# Editing a nanobody against an SMP-30/gluconolactonase/LRE family protein

The target is an SMP-30/gluconolactonase/LRE family protein from Nocardiaceae.

Target sequence: MVPRSEGLTLSADGRAVYTDDLFTGQIIRVPLDSPDQWTVVATLPGALPGPDDLTASQDGALYVAAHLEGAVYRVDPDTGAACAIATGLSGGWTGPSSVRIGPHGEGWALYATAFDGTLRRQIPPARVDLAPARGH

Starting nanobody, numbered sequentially rather than by an antibody scheme: QVQLQESGGGLVQPGGSLRLSCAASGSLSGKSVTGWYRQVPGKERELVATIGDDDQEYFADSARGRFTISRGNAKNTVYLQMNNLKPEDTAVYYCWSLDIRGHLDYTWGQGTQVTVSS

In silico complex, binder last:
Amino acid sequence: MVPRSEGLTLSADGRAVYTDDLFTGQIIRVPLDSPDQWTVVATLPGALPGPDDLTASQDGALYVAAHLEGAVYRVDPDTGAACAIATGLSGGWTGPSSVRIGPHGEGWALYATAFDGTLRRQIPPARVDLAPARGH
Amino acid sequence: QVQLQESGGGLVQPGGSLRLSCAASGSLSGKSVTGWYRQVPGKERELVATIGDDDQEYFADSARGRFTISRGNAKNTVYLQMNNLKPEDTAVYYCWSLDIRGHLDYTWGQGTQVTVSS
Repeated sequence: MVPRSEGLTLSADGRAVYTDDLFTGQIIRVPLDSPDQWTVVATLPGALPGPDDLTASQDGALYVAAHLEGAVYRVDPDTGAACAIATGLSGGWTGPSSVRIGPHGEGWALYATAFDGTLRRQIPPARVDLAPARGH
Repeated sequence: QVQLQESGGGLVQPGGSLRLSCAASGSLSGKSVTGWYRQVPGKERELVATIGDDDQEYFADSARGRFTISRGNAKNTVYLQMNNLKPEDTAVYYCWSLDIRGHLDYTWGQGTQVTVSS
């Protein structure tokens, strides 16, 4: 089976990539040493979340731009839990299309951009380790 | 469909540097993951480095801090810069690419020998 992917990010441990399917709302893990053994690790709630870009934090969480819904989700790929951490953004073709982790002060924040040219910033709660899952 | 060609291997002294290149026979899509693994005869392949379509990078512990990975401007070439080489880095280095659009096409190159010896 071939997923219809709109986004791509490496897993925190570098052993897999995560992607998603805009129409089914599925979040998919593709192992790099056996890509044909891909799995669905979560499905975003709702009728048409329309996931697009996603990124991983060092702690293994995924942050997913739900382009069609106008939301950003935090997904735990181990349990499949998905929680909207930003809602009420523009949806449809002007909705959030990119999400990344970037510096904010001495820590990190989540930045989401949309096709309407807007940029949103979300600062994590104190207990969330948002450090990016890069280069270890 | 896409073929990968490695180059840049060779013989180098300990502490030396090499730059490996991986050239694709066609355009890699913007939704691909490309990387390098290495193999010592009689042992299993070891993942060395990975680069994603947004230039996310991952390195094995053995490579971290000594190797860097990058894409060329035309998006059909990936480079592995290897610095401070050690005899244990001696292996055949293979480039690989996974295209996640379409059919999850996973492609491997022919390999290039790296030998680190005094």

Every structure and binding outcome here comes from computation rather than measurement.

## S32V and E57V

What happens when the starting nanobody, the first reference, receives S32V in CDR1 and E57V in CDR2?

It ranks about the same, and neither edit is kept. Binder Ser32 grazes target Leu8, while Val32 finds no lasting contact. Binder Val57 keeps the hydrogen bond that Glu57 makes with target Gly135. That bond runs from backbone to backbone, which may explain why it survives a different side chain.

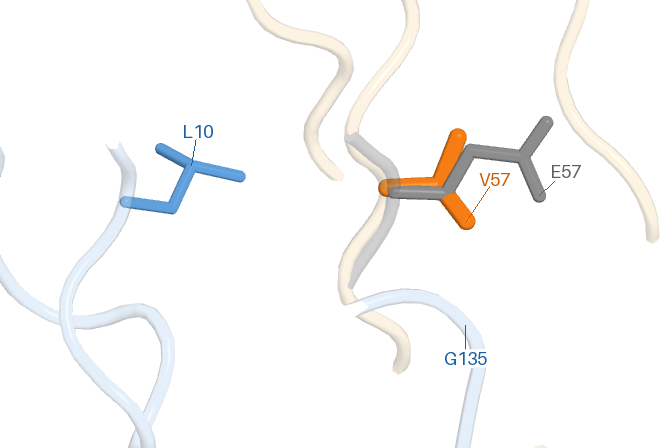
E57V near target Leu10 and Gly135, with the old side chain gray, the new one orange and target residues blue. The close-ups each come from a single predicted structure, whose polar contacts are dashed; the text goes by what most predictions agree on, which may be fewer bonds.

## L98M and L104V

How do the CDR3 edits L98M and L104V fare?

The variant ranks lower and is dropped. In the reference, binder Leu98 rests against target Pro35, and binder Leu104 against target Trp38. The variant cannot be placed reliably. Both replacements are hydrophobic, but methionine is more flexible and valine shorter, so shape may matter at one or both sites.

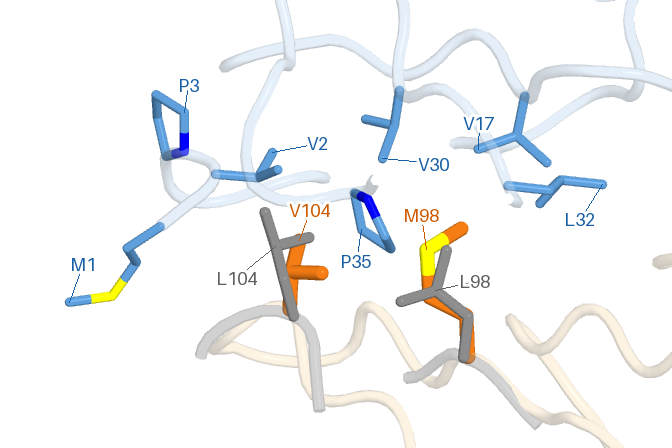
L98M and L104V with target residues including Val30, Leu32 and Pro35.

## T50P and E57I

What do T50P and E57I do in CDR2?

The modelled interface improves, making this the new reference. Binder Thr50 touches target Leu10, whereas Pro50 reaches target Leu32 as well. Proline's nonpolar ring plausibly suits these leucines better than a hydroxyl group does. Binder Ile57 loses the backbone bond to target Gly135 and only brushes target Leu10 and Arg134. The contacts suggest a benefit from proline, but neither edit is tested alone.

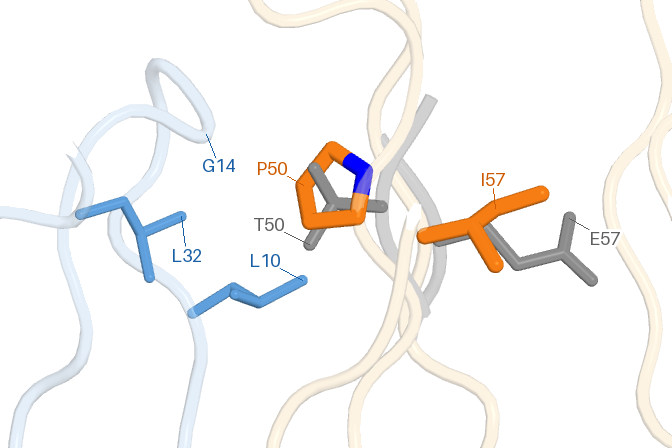
T50P and E57I beside target Leu10, Gly14 and Leu32.

## T34V, Q56E and L104I

What follows from T34V in CDR1, Q56E in CDR2 and L104I in CDR3?

The combination underperforms in silico, so the reference stands. Binder position 34 makes no steady contact either way. Binder Glu56 preserves glutamine's hydrogen bonds to target Thr9 and the Leu10 backbone, while binder Ile104 touches target Trp38 in addition to Pro35. These contacts do not explain the decline, though partly burying glutamate's charge could carry a cost.

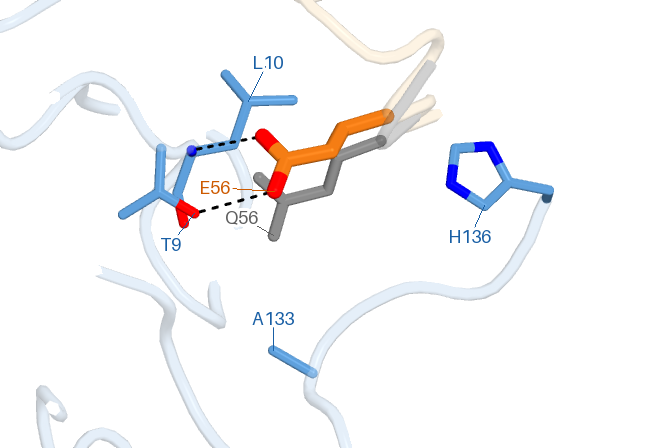
Q56E among target Thr9, Leu10, Ala133 and His136.

## S32D and I100P

How does the design respond to S32D in CDR1 with I100P in CDR3?

It is less likely to bind, by the model, and the pair is discarded. Binder Ile100 lies against target Leu8 and Val17 in the reference, while binder Ser32 only skims that leucine. No dependable pose emerges after the edits. Proline could shorten the hydrophobic reach of CDR3 and bend the loop, although this step cannot separate its effect from aspartate's.

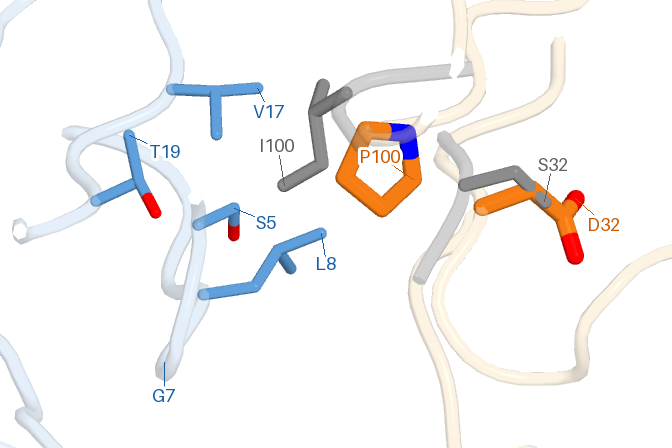
I100P and S32D laid onto the earlier pose, near target Leu8, Val17 and Thr19.

## Y58W and F59I

Where do the CDR2 edits Y58W and F59I leave the design?

The predicted effect is roughly neutral, and the reference is unchanged. Like tyrosine, binder Trp58 bonds to the backbone of target Asp13 and lies against Asp13 and Gly14, but it gives up target Arg134. Binder position 59 has no stable contact before or after. Elsewhere, binder Lys31 trades its bond to the target Glu6 backbone for contact with target Leu8. A larger ring at 58 appears tolerated, with no evident advantage.

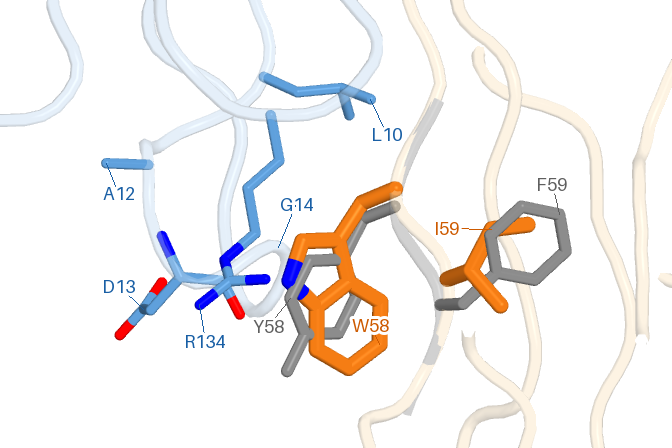
Y58W and F59I with target residues including Asp13, Gly14 and Arg134.

## K31R and L98V

What comes of pairing K31R in CDR1 with L98V in CDR3?

The design ranks far lower, and both edits are dropped. Binder Lys31 hydrogen-bonds to the backbone of target Glu6 in the reference, and binder Leu98 meets target Pro35. The variant's placement is too uncertain to assign contacts. Arginine keeps the charge but has a broader tip, and valine has less reach than leucine; either difference might disturb the fit.

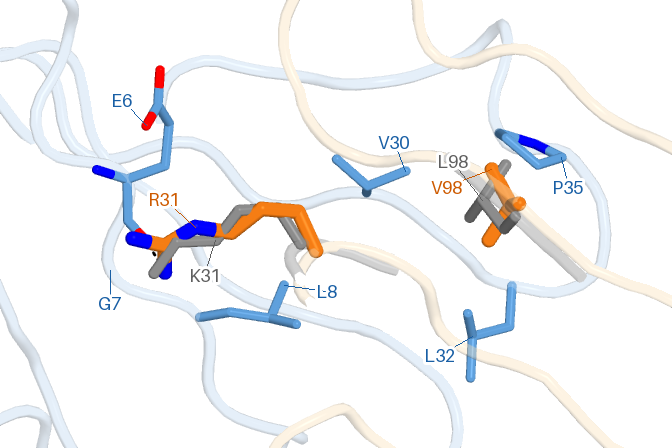
K31R and L98V with target residues including Glu6, Leu8 and Pro35.

## S32P, G52R and Y106R

What if S32P in CDR1, G52R in CDR2 and Y106R in CDR3 arrive together?

The modelled interface deteriorates sharply, and none is retained. Binder Ser32 and Gly52 only graze target Leu8 and Leu10, respectively, but binder Tyr106 covers target Leu32 and Pro35 and bonds to the Leu32 backbone. With no trustworthy new pose, the cause is open. Long, charged arginines may suit these nonpolar surfaces poorly, or proline may distort CDR1.

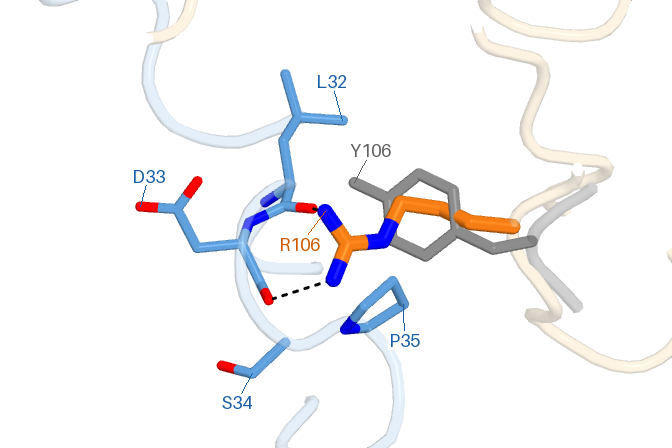
Y106R beside target Leu32, Asp33, Ser34 and Pro35.

## D53F, Y58E and I100L

How do D53F and Y58E in CDR2 combine with I100L in CDR3?

Their predicted effect is strongly negative, leaving the reference in place. Beforehand, binder Asp53 contacts target Leu8, binder Tyr58 engages target Asp13, Gly14 and Arg134, and binder Ile100 meets target Leu8 and Val17. Afterward, the complex has no reliable arrangement. Phenylalanine's bulk or leucine's different branching might upset the fit around target Leu8, and glutamate's share is unknown.

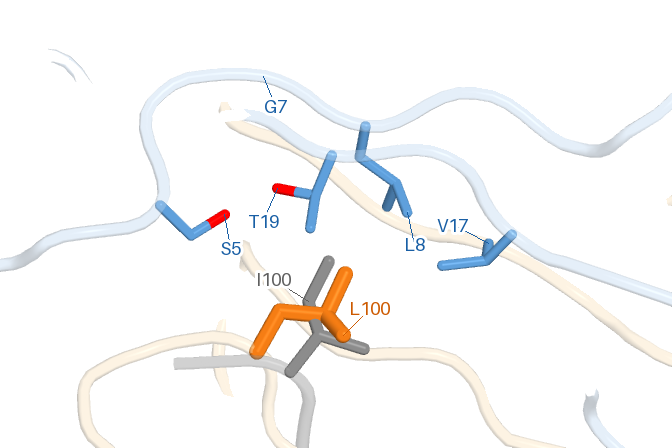
I100L with target residues including Leu8, Val17 and Thr19.

## G52T and Y58D

What is the effect of G52T and Y58D in CDR2?

This pair outperforms the reference in silico and is carried forward. Where glycine scarcely reaches target Leu10, binder Thr52 nestles against both Leu8 and Leu10. Binder Asp58 forms a salt bridge with target Arg134 and bonds to the backbone of target Gly14 instead of Asp13. Filling a small gap and pairing opposite charges could both contribute.

Unedited residues gain too. Binder Val33 meets target Leu32, and Tyr37 in the binder framework bonds to the backbones of target Leu32 and Asp33.

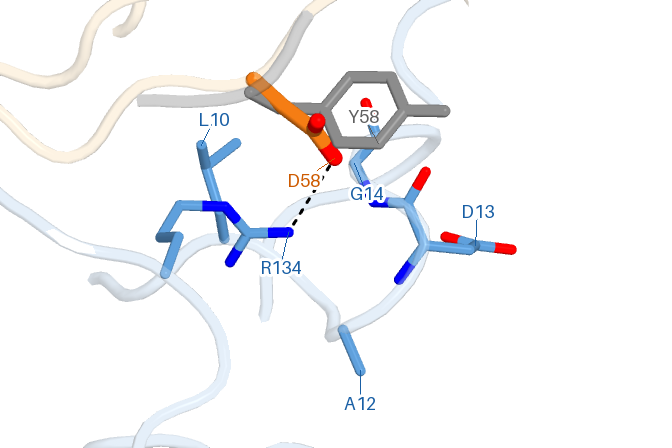
Y58D with target residues including Asp13, Gly14 and Arg134.

## T52W and D55T

How does CDR2 take to T52W and D55T?

By the model, the variant is much less likely to bind, so it is set aside. Binder Thr52 sits against target Leu8 and Leu10, while binder Asp55 only skirts target Gly135 and His136. The new contacts cannot be established. Tryptophan may overfill the space that threonine occupies, which would also fit the earlier result with arginine there.

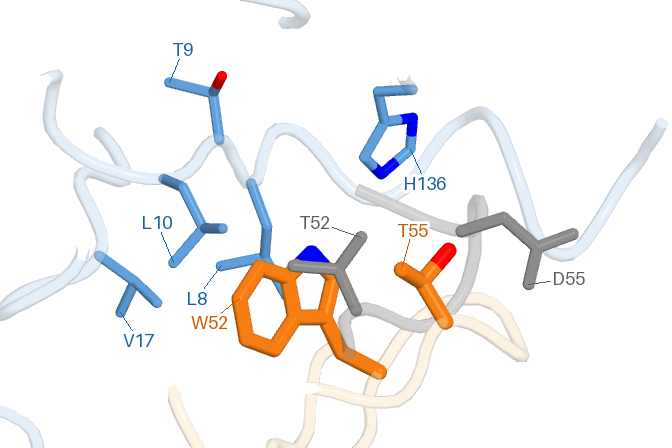
T52W and D55T with target residues including Leu8, Leu10 and His136.

## L98N and Y106L

What do L98N and Y106L bring to CDR3?

The design ranks lower, and neither edit stays. Both new side chains still touch target Pro35, but binder Leu106 lacks tyrosine's bond to the target Leu32 backbone. Binder Tyr37 also loses its bond there, and binder Asp58 its bond to target Gly14, although binder Ile100 gains target Val17. The lost hydrogen bonds, or a polar asparagine against proline's ring, may account for the decline.

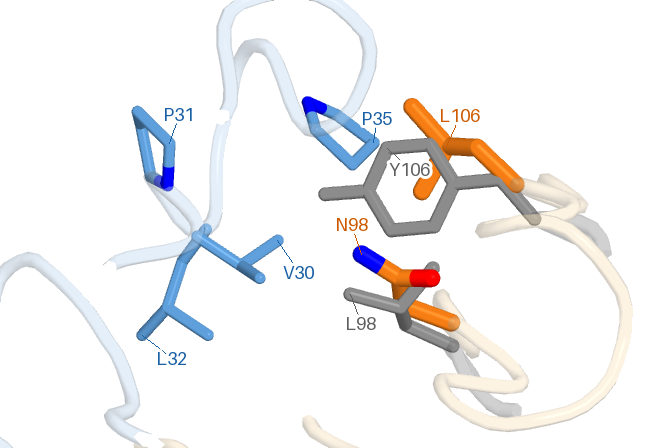
L98N and Y106L near target Val30, Pro31, Leu32 and Pro35.

## Q56T and I100W

What happens with Q56T in CDR2 and I100W in CDR3?

The variant underperforms by a wide margin in silico and is discarded. In the reference, binder Gln56 bonds to target Thr9 and the Leu10 backbone, and binder Ile100 fits against target Leu8 and Thr19. No convincing pose remains. Threonine may be too short to make glutamine's bonds, and tryptophan may be too large for isoleucine's place.

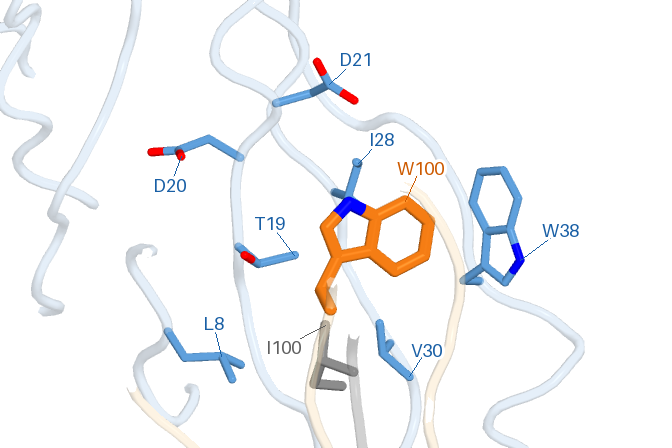
I100W with target residues including Leu8, Thr19, Val30 and Trp38.

## T52F, Q56E and L104Y

How do T52F and Q56E in CDR2 fare alongside L104Y in CDR3?

They rank far below the reference, which stays. The edits affect binder Thr52 against target Leu8 and Leu10, binder Gln56 at target Thr9, Leu10 and His136, and binder Leu104 against target Trp38. Where the replacements settle is uncertain. Crowding by the aromatic rings is plausible, and Q56E again appears in a lower-ranked design without being isolated.

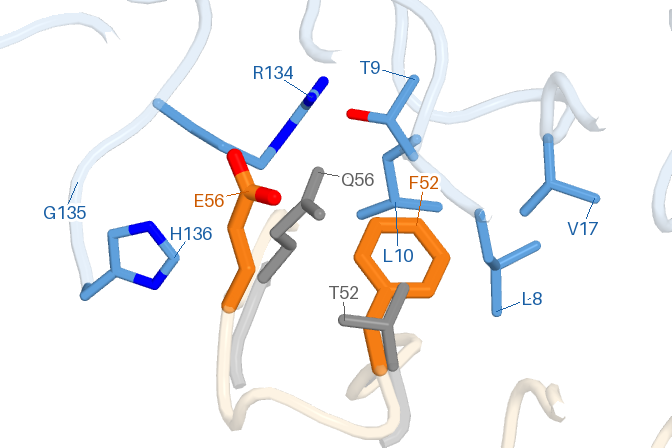
Q56E and T52F laid onto the earlier pose, near target Leu8, Thr9, Leu10 and His136.

## S32D and Y106Q

What results from S32D in CDR1 with Y106Q in CDR3?

The predicted effect is positive, and both edits join the reference. Binder Asp32 skims target Leu8 as serine does. Binder Gln106 stays against target Pro35 but loses the bond to the Leu32 backbone. Binder Tyr37 shifts its bond from the backbone of target Asp33 to the side chain, while binder Val33 loses target Leu8 and Val17.

These contacts offer no clear reason for the gain. Still, the acceptance of S32D here suggests that I100P is the likelier liability in their earlier pairing.

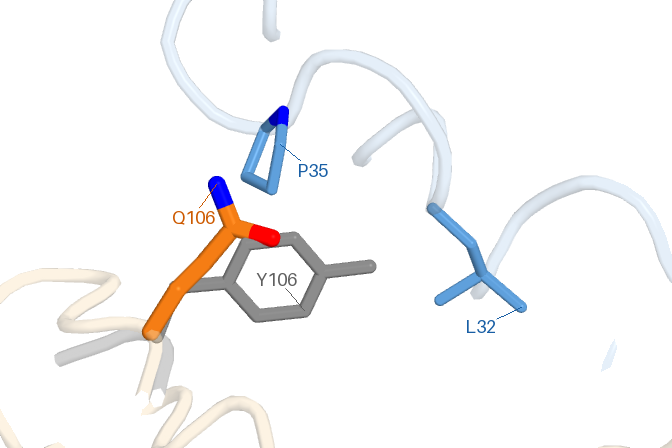
Y106Q beside target Leu32 and Pro35.

## V33T, I57V and L98R

Where does a step with V33T in CDR1, I57V in CDR2 and L98R in CDR3 lead?

The modelled interface deteriorates greatly, and the edits are dropped. In the reference, binder Val33 touches target Leu32, the backbone of binder Ile57 bonds to target Arg134, and binder Leu98 rests on target Pro35. The variant yields no credible placement. Bringing a hydroxyl and a charge to nonpolar contacts may be costly, since both must shed water.

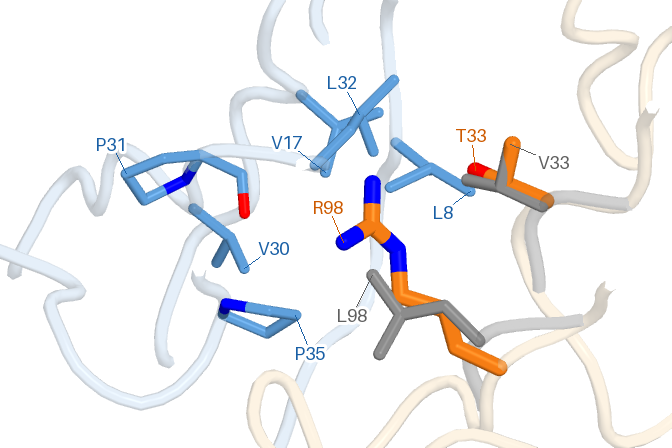
L98R and V33T laid onto the earlier pose, near target Val30, Leu32 and Pro35.

## D53I, D54N and L104I

What do D53I and D54N in CDR2 do together with L104I in CDR3?

The design ranks higher and becomes the reference. Binder Ile53, like aspartate, only brushes target Leu8, but Asn54 bonds to that leucine's backbone where binder Asp54 has no lasting contact. An amide can donate a hydrogen bond that a carboxylate cannot, which may help here. Binder Ile104 keeps target Trp38 and exchanges target Val30 for Pro35.

Elsewhere, binder Asp32 settles against target Leu8, binder Ile100 reaches target Val30, and binder Arg101 bonds to the target Glu6 backbone. No single edit can be credited.

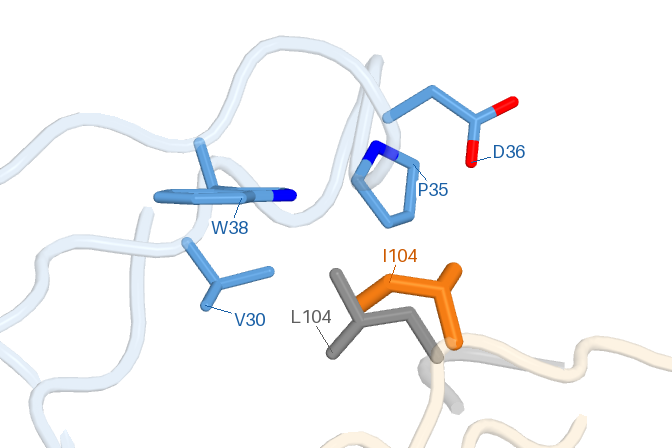
L104I among target Val30, Pro35, Asp36 and Trp38.

## The resulting nanobody

The best design carries S32D, T50P, G52T, D53I, D54N, E57I, Y58D, L104I and Y106Q. It ranks far higher than the start, and its interface is predicted with confidence.

Final sequence: QVQLQESGGGLVQPGGSLRLSCAASGSLSGKDVTGWYRQVPGKERELVAPITINDQIDFADSARGRFTISRGNAKNTVYLQMNNLKPEDTAVYYCWSLDIRGHIDQTWGQGTQVTVSS

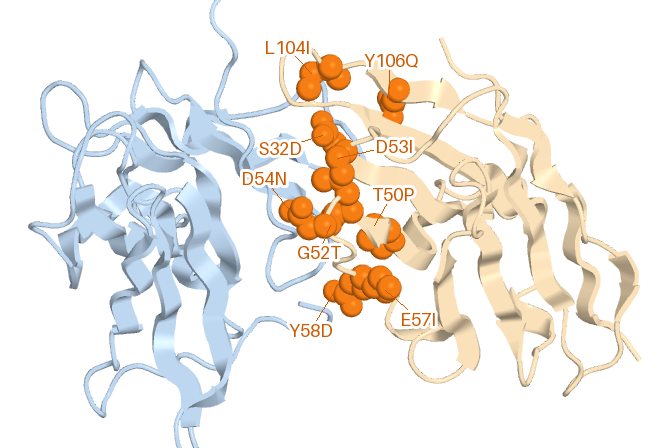
The whole final complex, with the target pale blue, the binder pale orange and side chains that differ from the start as orange spheres.

## What does this target want from a binder?

The predictions favor compact, largely nonpolar side chains against target Leu8, Leu10 and Leu32, supplied by binder Val33, Pro50 and Thr52, with support from Leu47 and Trp96. In CDR3 they favor branched hydrophobic residues: binder Leu98 on target Pro35, binder Ile100 among target Leu8, Thr19 and Val30, and leucine or isoleucine at binder position 104 on target Trp38. Glutamine at binder position 106 can cover target Pro35 without an aromatic ring.

Around this nonpolar surface, the favored polar partners are neutral amides and a matched charge. Binder Asn54 and Gln56 hydrogen-bond along target Leu8 to Leu10, binder Tyr37 bonds to target Leu32 and Asp33, and binder Asp58 pairs with target Arg134.

The predictions disfavor designs with a bulky residue at binder position 52, and every tested design that replaces binder Gln56, Leu98 or Ile100, even with a close chemical relative. Because the edits always come in groups, these preferences are inferred from recurring patterns.